Nanobody recognition of a hemerythrin domain-containing protein

A tryptophan lay beside a phenylalanine on the helical surface of the target, a hemerythrin domain-containing protein from Anaeromyxobacter, forming an aromatic patch among charged residues. All structures and binding effects described here were computed, and none was measured.

Target sequence: MSVEWTRDLALEHEELDHEHALLFARLDAVSALLDTGAPAEIEQAVAALADALVSHLAAEEALMEEAHYPERGRHKSAHELFVADFLRMRAELREEGPTPFVASWLRIRIPEWLRFHIRVNDAPLAAHLARPHPGPQPRPQPRPQPRPQPDDLRPRKRRRRRDGGRPA

Starting nanobody: QVQLVESGGGLVQAGGSLRLSCTASGRTSSIYAMAWFRQAPGKEREFLATVSWSSGATYYMDSVKGRFTISRDKGKNTVYLQMDSLKPEDTAVYYCTAEDLEDATIEYWGQGTQVTVSS

Structure prediction before any mutation:
């Protein structure tokens, strides 16, 4: 299974896409070390991955807070669950080395989670950020506005999906 | 394909407790996390809590933290929501959801169970 960032994961958000590609590159490098690397090399690579991951997730949370993203609580919960699980894997790496559990996490679980998270959580966030927002300070003029923009704007005119199954 | 069935809803007085259950069936081997939402009449769905399927790690929204407890039993393919110190504003239909990592675009939802808290 490929551990690379692929074009189907593109969010059309330059900074997030760049950071996602870097995370996949670090995962690929860690996967290569699991076969031939010394334990200290593996631990250093996992520490660098952990730092990059935590920094990336914090950057997403800052974007959500700044945008007043309505789904930020649910999105943050996905970060918190994964970080808790990652720390358990990392504790095993530290205490027992690259066990089959640790190796399977680094080769399979983390890339699977990232792809899922990008598609399910980050894509709706990126879509929200791309909507034309007036920002924190726009005030209507006292005069009549020029004309309202119709709903024929950019390709991403759809409001978020309503979905997940059926609300009841 | 995963099917979710909630149960345990009902009528309860303010200050009381209920325990909701949600049992998953079908292809459950790739479930990553399960969660509870609720929807009160005239309101949008509200995310409440989630639990990691493999580790049992949890996260709660502030509105229910300290009063609600999510847990899971992997042997029974079941997630629970223990709701204590219930208030009339907790009245809603409660839904469970499941996230399946193999199908990254699908969230599975149950049909919901009604909880009514009377004053």
């Amino acid at each position: 299974m490929s551990v690379e960032w692929t074009r189907d994961l593109a969010l059309e958000h330059e900074e997030l896409d760049h950071e996602h590609a870097l995370l996949f590159a670090r995962l690929d490098a860690v996967s290569a070390l699991l076969d031939t690397g010394a334990p200290a090399e593996i631990e250093q690579a996992v520490a660098a991955l952990a730092d990059a991951l935590v920094s990336h997730l914090a950057a997403e949370e800052a974007l959500m807070e700044e945008a007043h993203y309505p789904e930020r609580g649910r999105h943050k919960s996905a970060h918190e669950l994964f970080v808790a699980d990652f720390l358990r894997m990392r504790a095993e790496l530290r205490e027992e080395g690259p066990t089959p559990f640790v190796a399977s996490w680094l080769r399979i679980r983390i890339p699977e989670w990232l792809r899922f998270h990008i598609r399910v959580n980050d894509a709706p966030l990126a879509a929200h950020l791309a909507r034309p927002h007036p920002g924190p300070q726009p005030r209507p003029q006292p005069r009549p506005q020029p004309r309202p923009q119709p709903d024929d704007l950019r390709p991403r005119k759809r409001r978020r999906r309503r979905d997940g199954g059926r609300p009841a | 394909q995963v099917q979710l069935v909630e149960s345990g809803g009902g009528l309860v007085q303010a200050g009381g407790s209920l325990r909701l259950s949600c049992t998953a069936s079908g292809r459950t081997s790739s479930i990553y996390a399960m969660a509870w939402f609720r929807q009160a009449p005239g309101k949008e769905r509200e995310f409440l809590a989630t639990v990691s399927w493999s580790s049992g790690a949890t996260y709660y929204m502030d509105s229910v933290k300290g009063r609600f407890t999510i847990s899971r039993d992997k042997g029974k393919n079941t997630v629970y929501l223990q709701m204590d110190s219930l208030k009339p504003e907790d009245t809603a239909v409660y839904y469970c959801t499941a996230e399946d990592l193999e199908d990254a675009t699908i969230e599975y939802w149950g049909q919901g169970t009604q909880v009514t808290v009377s004053s």

Numbering is sequential along each chain and follows no antibody convention. Initially, the binder's CDR1 and CDR3 met the aromatic patch, target W113 and F116, while its CDR2 lay along the helix bearing S77, L81 and D85. Binder E99 and E107 formed salt bridges with target R74. Each candidate carried substitutions in the binder and was compared with the parent, the best design up to then.

1. Y59->S shortened a CDR2 side chain that had rested against target S77 and E80. Predicted affinity rose, and the candidate became the parent. In a shifted pose, the serine hydrogen-bonded to both residues, suggesting that a small hydroxyl group suited this polar stretch.

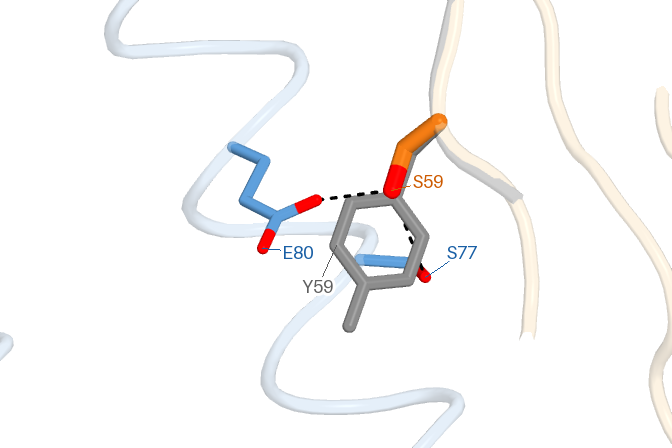
Y59->S beside target S77 and E80, with the old side chain gray, the new one orange and target residues blue. Here and below, any dashes link polar atoms that lie close in one sampled model; the discussion ignores those that don't recur across predictions.

2. S54->F in CDR2 was paired with I106->S in CDR3. The serine had only grazed target D85, and the isoleucine had no lasting contact. The pair was predicted to stabilize the complex and was carried forward. F54 reached target D85, R88, F101 and W105, while S106 stayed out of contact. Burying the ring against aromatic neighbors probably helped, although neither substitution was tested alone.

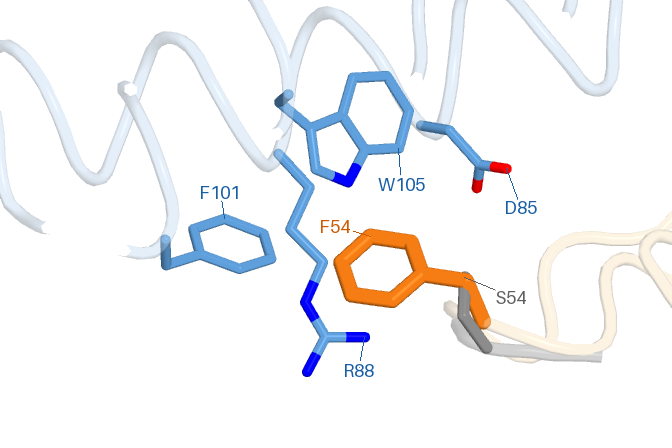
S54->F with target D85, R88, F101 and W105.

3. T50->F and L101->F put rings where the threonine had touched target L81 and the leucine target R109, W113 and F116. Predicted binding was reduced. Both kept those partners, with F50 adding target S77 and A78, and binder F101 adding target E112. The extra bulk may have unsettled the fit, despite the wider contact.

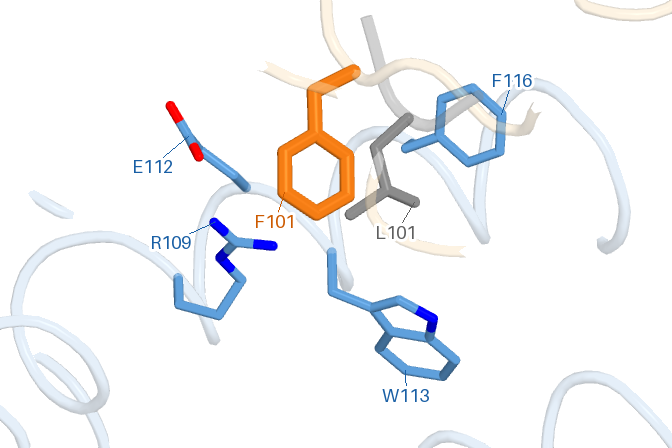
L101->F among target R109, E112, W113 and F116.

4. A57->W and T58->L altered CDR2 residues that had brushed target L81 and, for the alanine, A84 and D85. Predicted affinity fell sharply. W57 lay against target L81, A84 and L153, while L58 stayed peripheral. Binder Y32 lost its hydrogen bond to target W113, and S59 its close fit against E80, so accommodating the pair apparently cost contacts elsewhere.

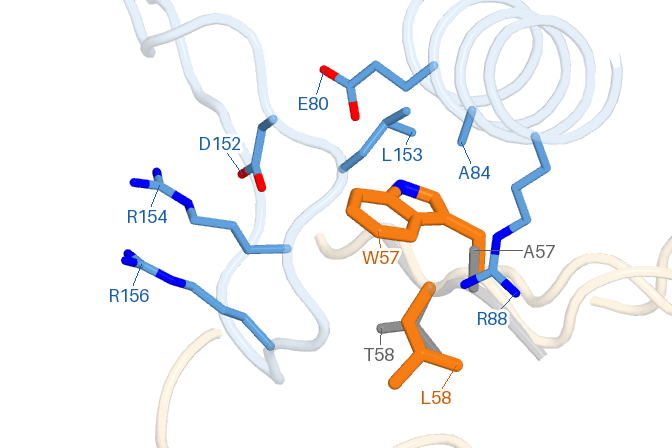
A57->W and T58->L near target E80, A84, R88 and L153.

5. F54->Y added a hydroxyl to the ring lying against target D85, R88, F101 and W105. Predicted binding was essentially unchanged, and the parent stayed. Tyrosine kept the same partners, which suggested that either ring could serve.

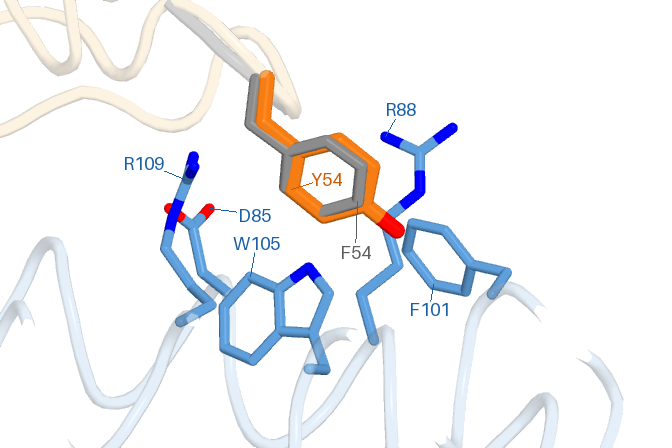
F54->Y beside target D85, R88, F101 and W105.

6. G26->K, at a CDR1 position without a regular target partner, accompanied another F54->Y at the same aromatic site. By the model, this candidate was about as likely to bind as the parent. K26 found no partner, Y54 retained only target F101, and binder L101 lost target W113. The contacts did not explain why these losses cost so little.

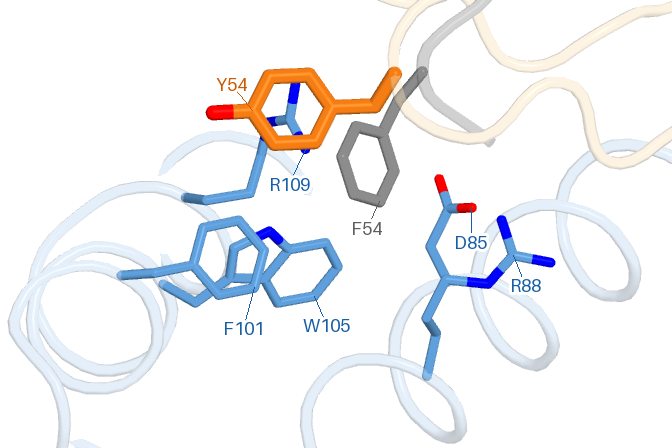
F54->Y in this candidate, with target R88, F101 and W105.

7. A104->W enlarged a CDR3 residue that had touched target F116. Predicted affinity held steady. The tryptophan extended to target R119 as well, suggesting spare room here but little reward for filling it.

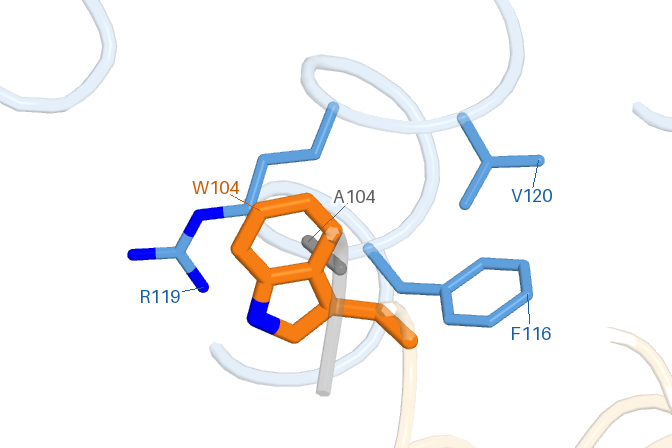
A104->W near target F116, R119 and V120.

8. Y32->Q and S55->Y replaced hydrogen-bonding residues. The tyrosine had bonded to and leaned on target W113; the serine had bonded to D85 and, through the backbone, to R88. The pair was predicted to destabilize the complex. Q32 only skimmed the aromatic patch. Y55 spread to target M89, F101 and W105 and bonded to E92, but lost the D85 bond, while binder F54 left D85 and R88. Crowding between the rings, poorer cover of W113, or both could have been responsible.

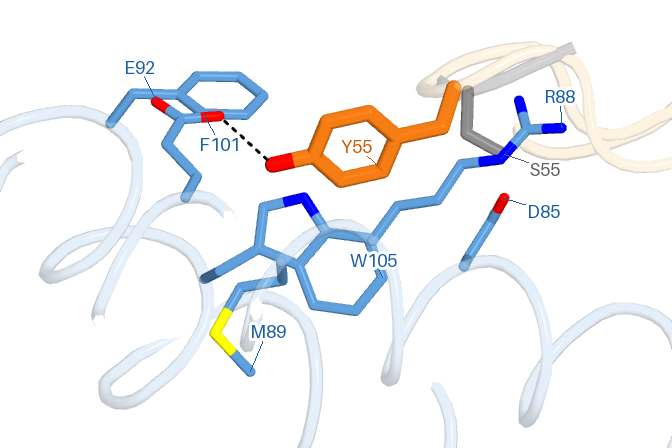
S55->Y among target D85, R88, M89, E92, F101 and W105.

9. T50->S removed a methyl group from a residue touching target L81. There was no clear change in predicted affinity. The serine gave up L81 and hydrogen-bonded to target S77, plausibly an even exchange of nonpolar for polar contact.

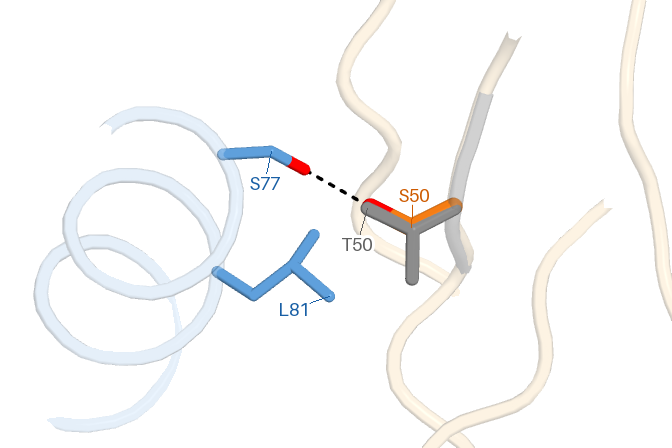
T50->S with target S77 and L81.

10. E107->Q neutralized a CDR3 side chain that had formed a salt bridge with target R74. Predicted binding remained comparable. Glutamine still hydrogen-bonded to the arginine, and with binder E99 supplying a negative charge, that may have sufficed.

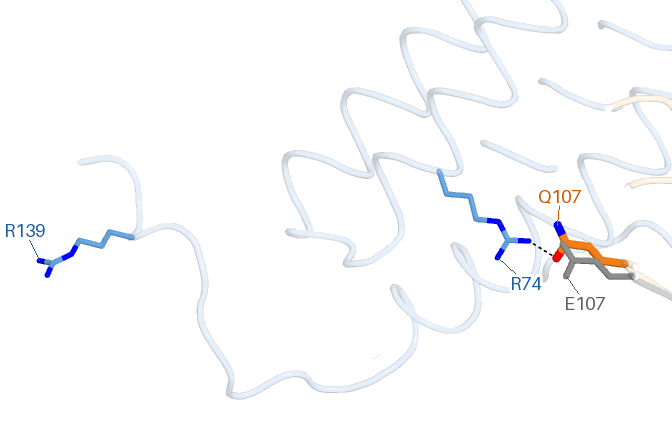
E107->Q with target R74 and R139.

11. Y32->V removed the ring that had bonded to target W113, and D100->R reversed a charge at the fringe of target F116. The candidate was less likely to bind, by the model. Neither new residue held a target contact. Valine was probably too short to reach W113, though the added positive charge near target arginines could also have hurt.

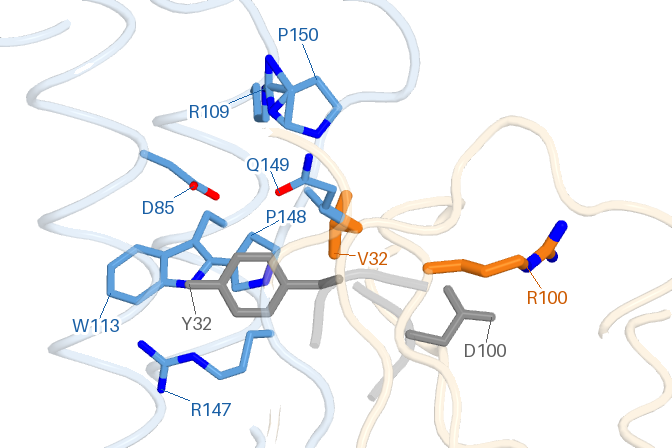
Y32->V and D100->R, with target D85, R109 and W113.

12. S52->R replaced a small CDR2 residue that had nestled against target L81 and hydrogen-bonded to D85. Predicted affinity was far lower. The model could not place the binder reliably, leaving new contacts unknown. Although arginine can pair with aspartate, it was probably too long for this close approach to the helix.

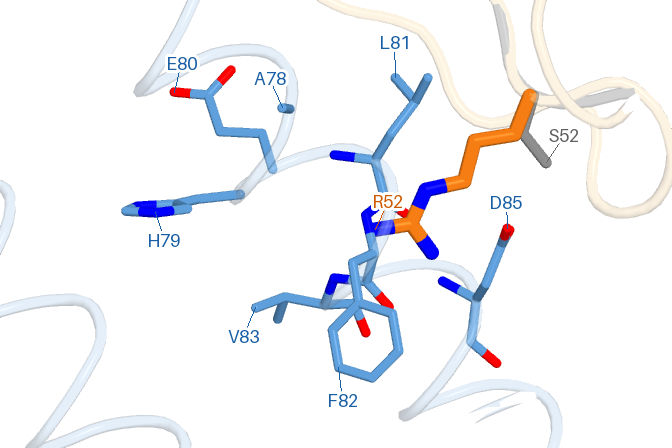
S52->R overlaid on the parent's pose, near target L81, F82 and D85.

13. A104->V introduced a branched side chain where alanine had met target F116. The model rated binding much the same. Valine kept that contact and, like tryptophan earlier, suggested a position tolerant of different sizes.

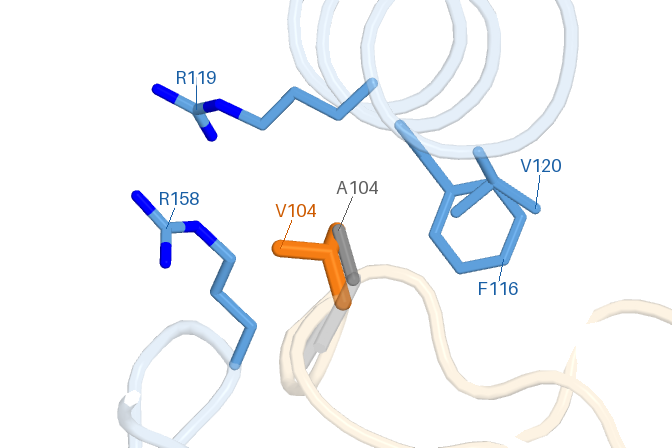
A104->V beside target F116, R119 and V120.

14. Y32->L replaced the tyrosine bonded to target W113, while S59->Y restored the original residue where serine had bonded to target S77 and E80. Predicted binding improved, making this the new parent. L32 covered both target W113 and F116, and Y59 lay along K76, S77 and E80. Leucine's nonpolar reach may have suited the patch better than glutamine or valine had. Serine had earlier been preferred at position 59, but the background had since changed, so the credit could not be divided.

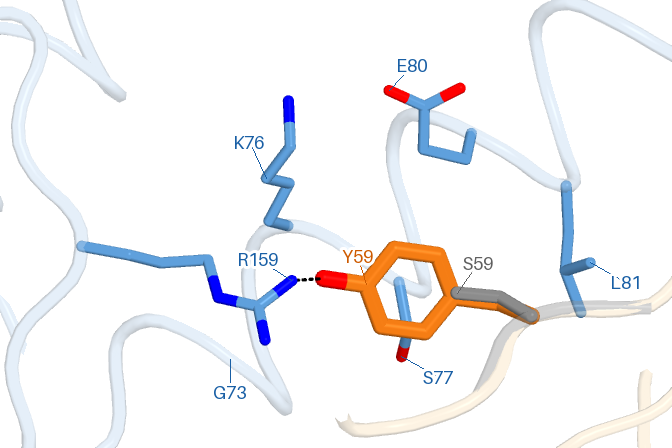
S59->Y along target K76, S77 and E80.

15. T50->S, at the contact with target L81, was combined with S55->N, where serine had hydrogen-bonded to target D85. Predicted affinity dropped steeply, and no dependable binding arrangement emerged. Because T50->S alone had been tolerated in an earlier parent, suspicion fell on the asparagine, perhaps too large to preserve the D85 bond.

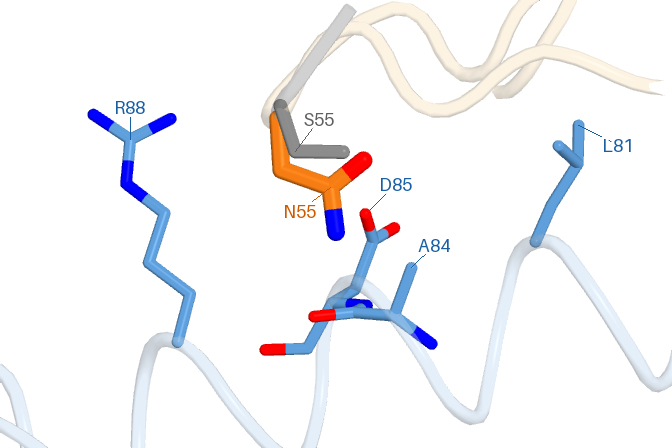
S55->N overlaid on the parent's pose, near target L81, D85 and R88.

16. F54->T removed the ring set against target D85, R88, F101 and W105, and L101->F enlarged the leucine touching target E112, W113 and F116. The pair was predicted to destabilize the complex severely, and the binder's position became uncertain. Losing the ring was a plausible cause, but L101->F had also appeared in an earlier unfavorable pair.

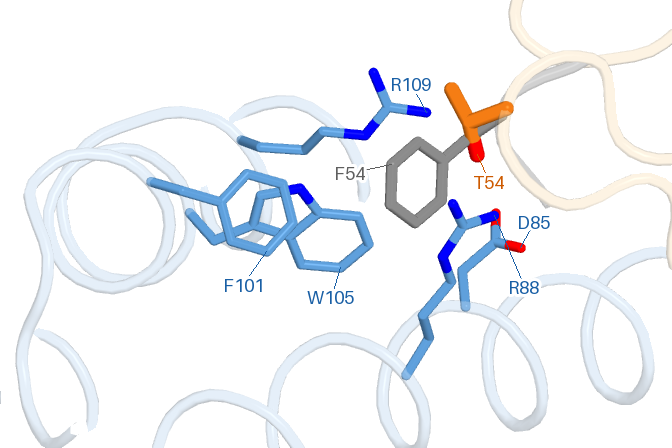
F54->T overlaid on the parent's pose, near target R88, F101 and W105.

Candidate 14 was the best overall, with a confidently modelled interface and much higher predicted affinity than the starting nanobody. It retained Y32->L, S54->F and I106->S, with position 59 back to tyrosine. Its framework also touched the target's C-terminal loop, around R166 and P167.

Final nanobody: QVQLVESGGGLVQAGGSLRLSCTASGRTSSILAMAWFRQAPGKEREFLATVSWFSGATYYMDSVKGRFTISRDKGKNTVYLQMDSLKPEDTAVYYCTAEDLEDATSEYWGQGTQVTVSS

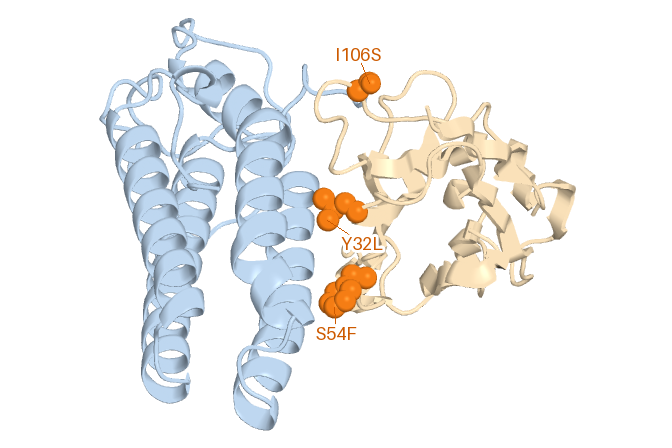
The final complex, with the target pale blue, the binder pale orange and side chains differing from the start as orange spheres.

The predictions favored nonpolar cover for the target's aromatic surfaces: a ring at binder position 54 against target F101 and W105, and leucines at 32 and 101 against W113 and F116. Along the helix, they favored serines at 52 and 55 bonding to target D85, and threonine or serine at 50. Target R74 was met by binder E99 and either glutamate or glutamine at 107. Position 104 tolerated varied nonpolar residues, while the choice at 59 appeared to depend on context.

The clearest change to avoid was arginine at 52. Substitutions tested only in pairs also counseled against larger residues at 50, 55 or 57, phenylalanine at 101, glutamine or valine at 32, and losing the ring at 54. In these models, touching more of the target brought no dependable benefit, especially when existing contacts were displaced.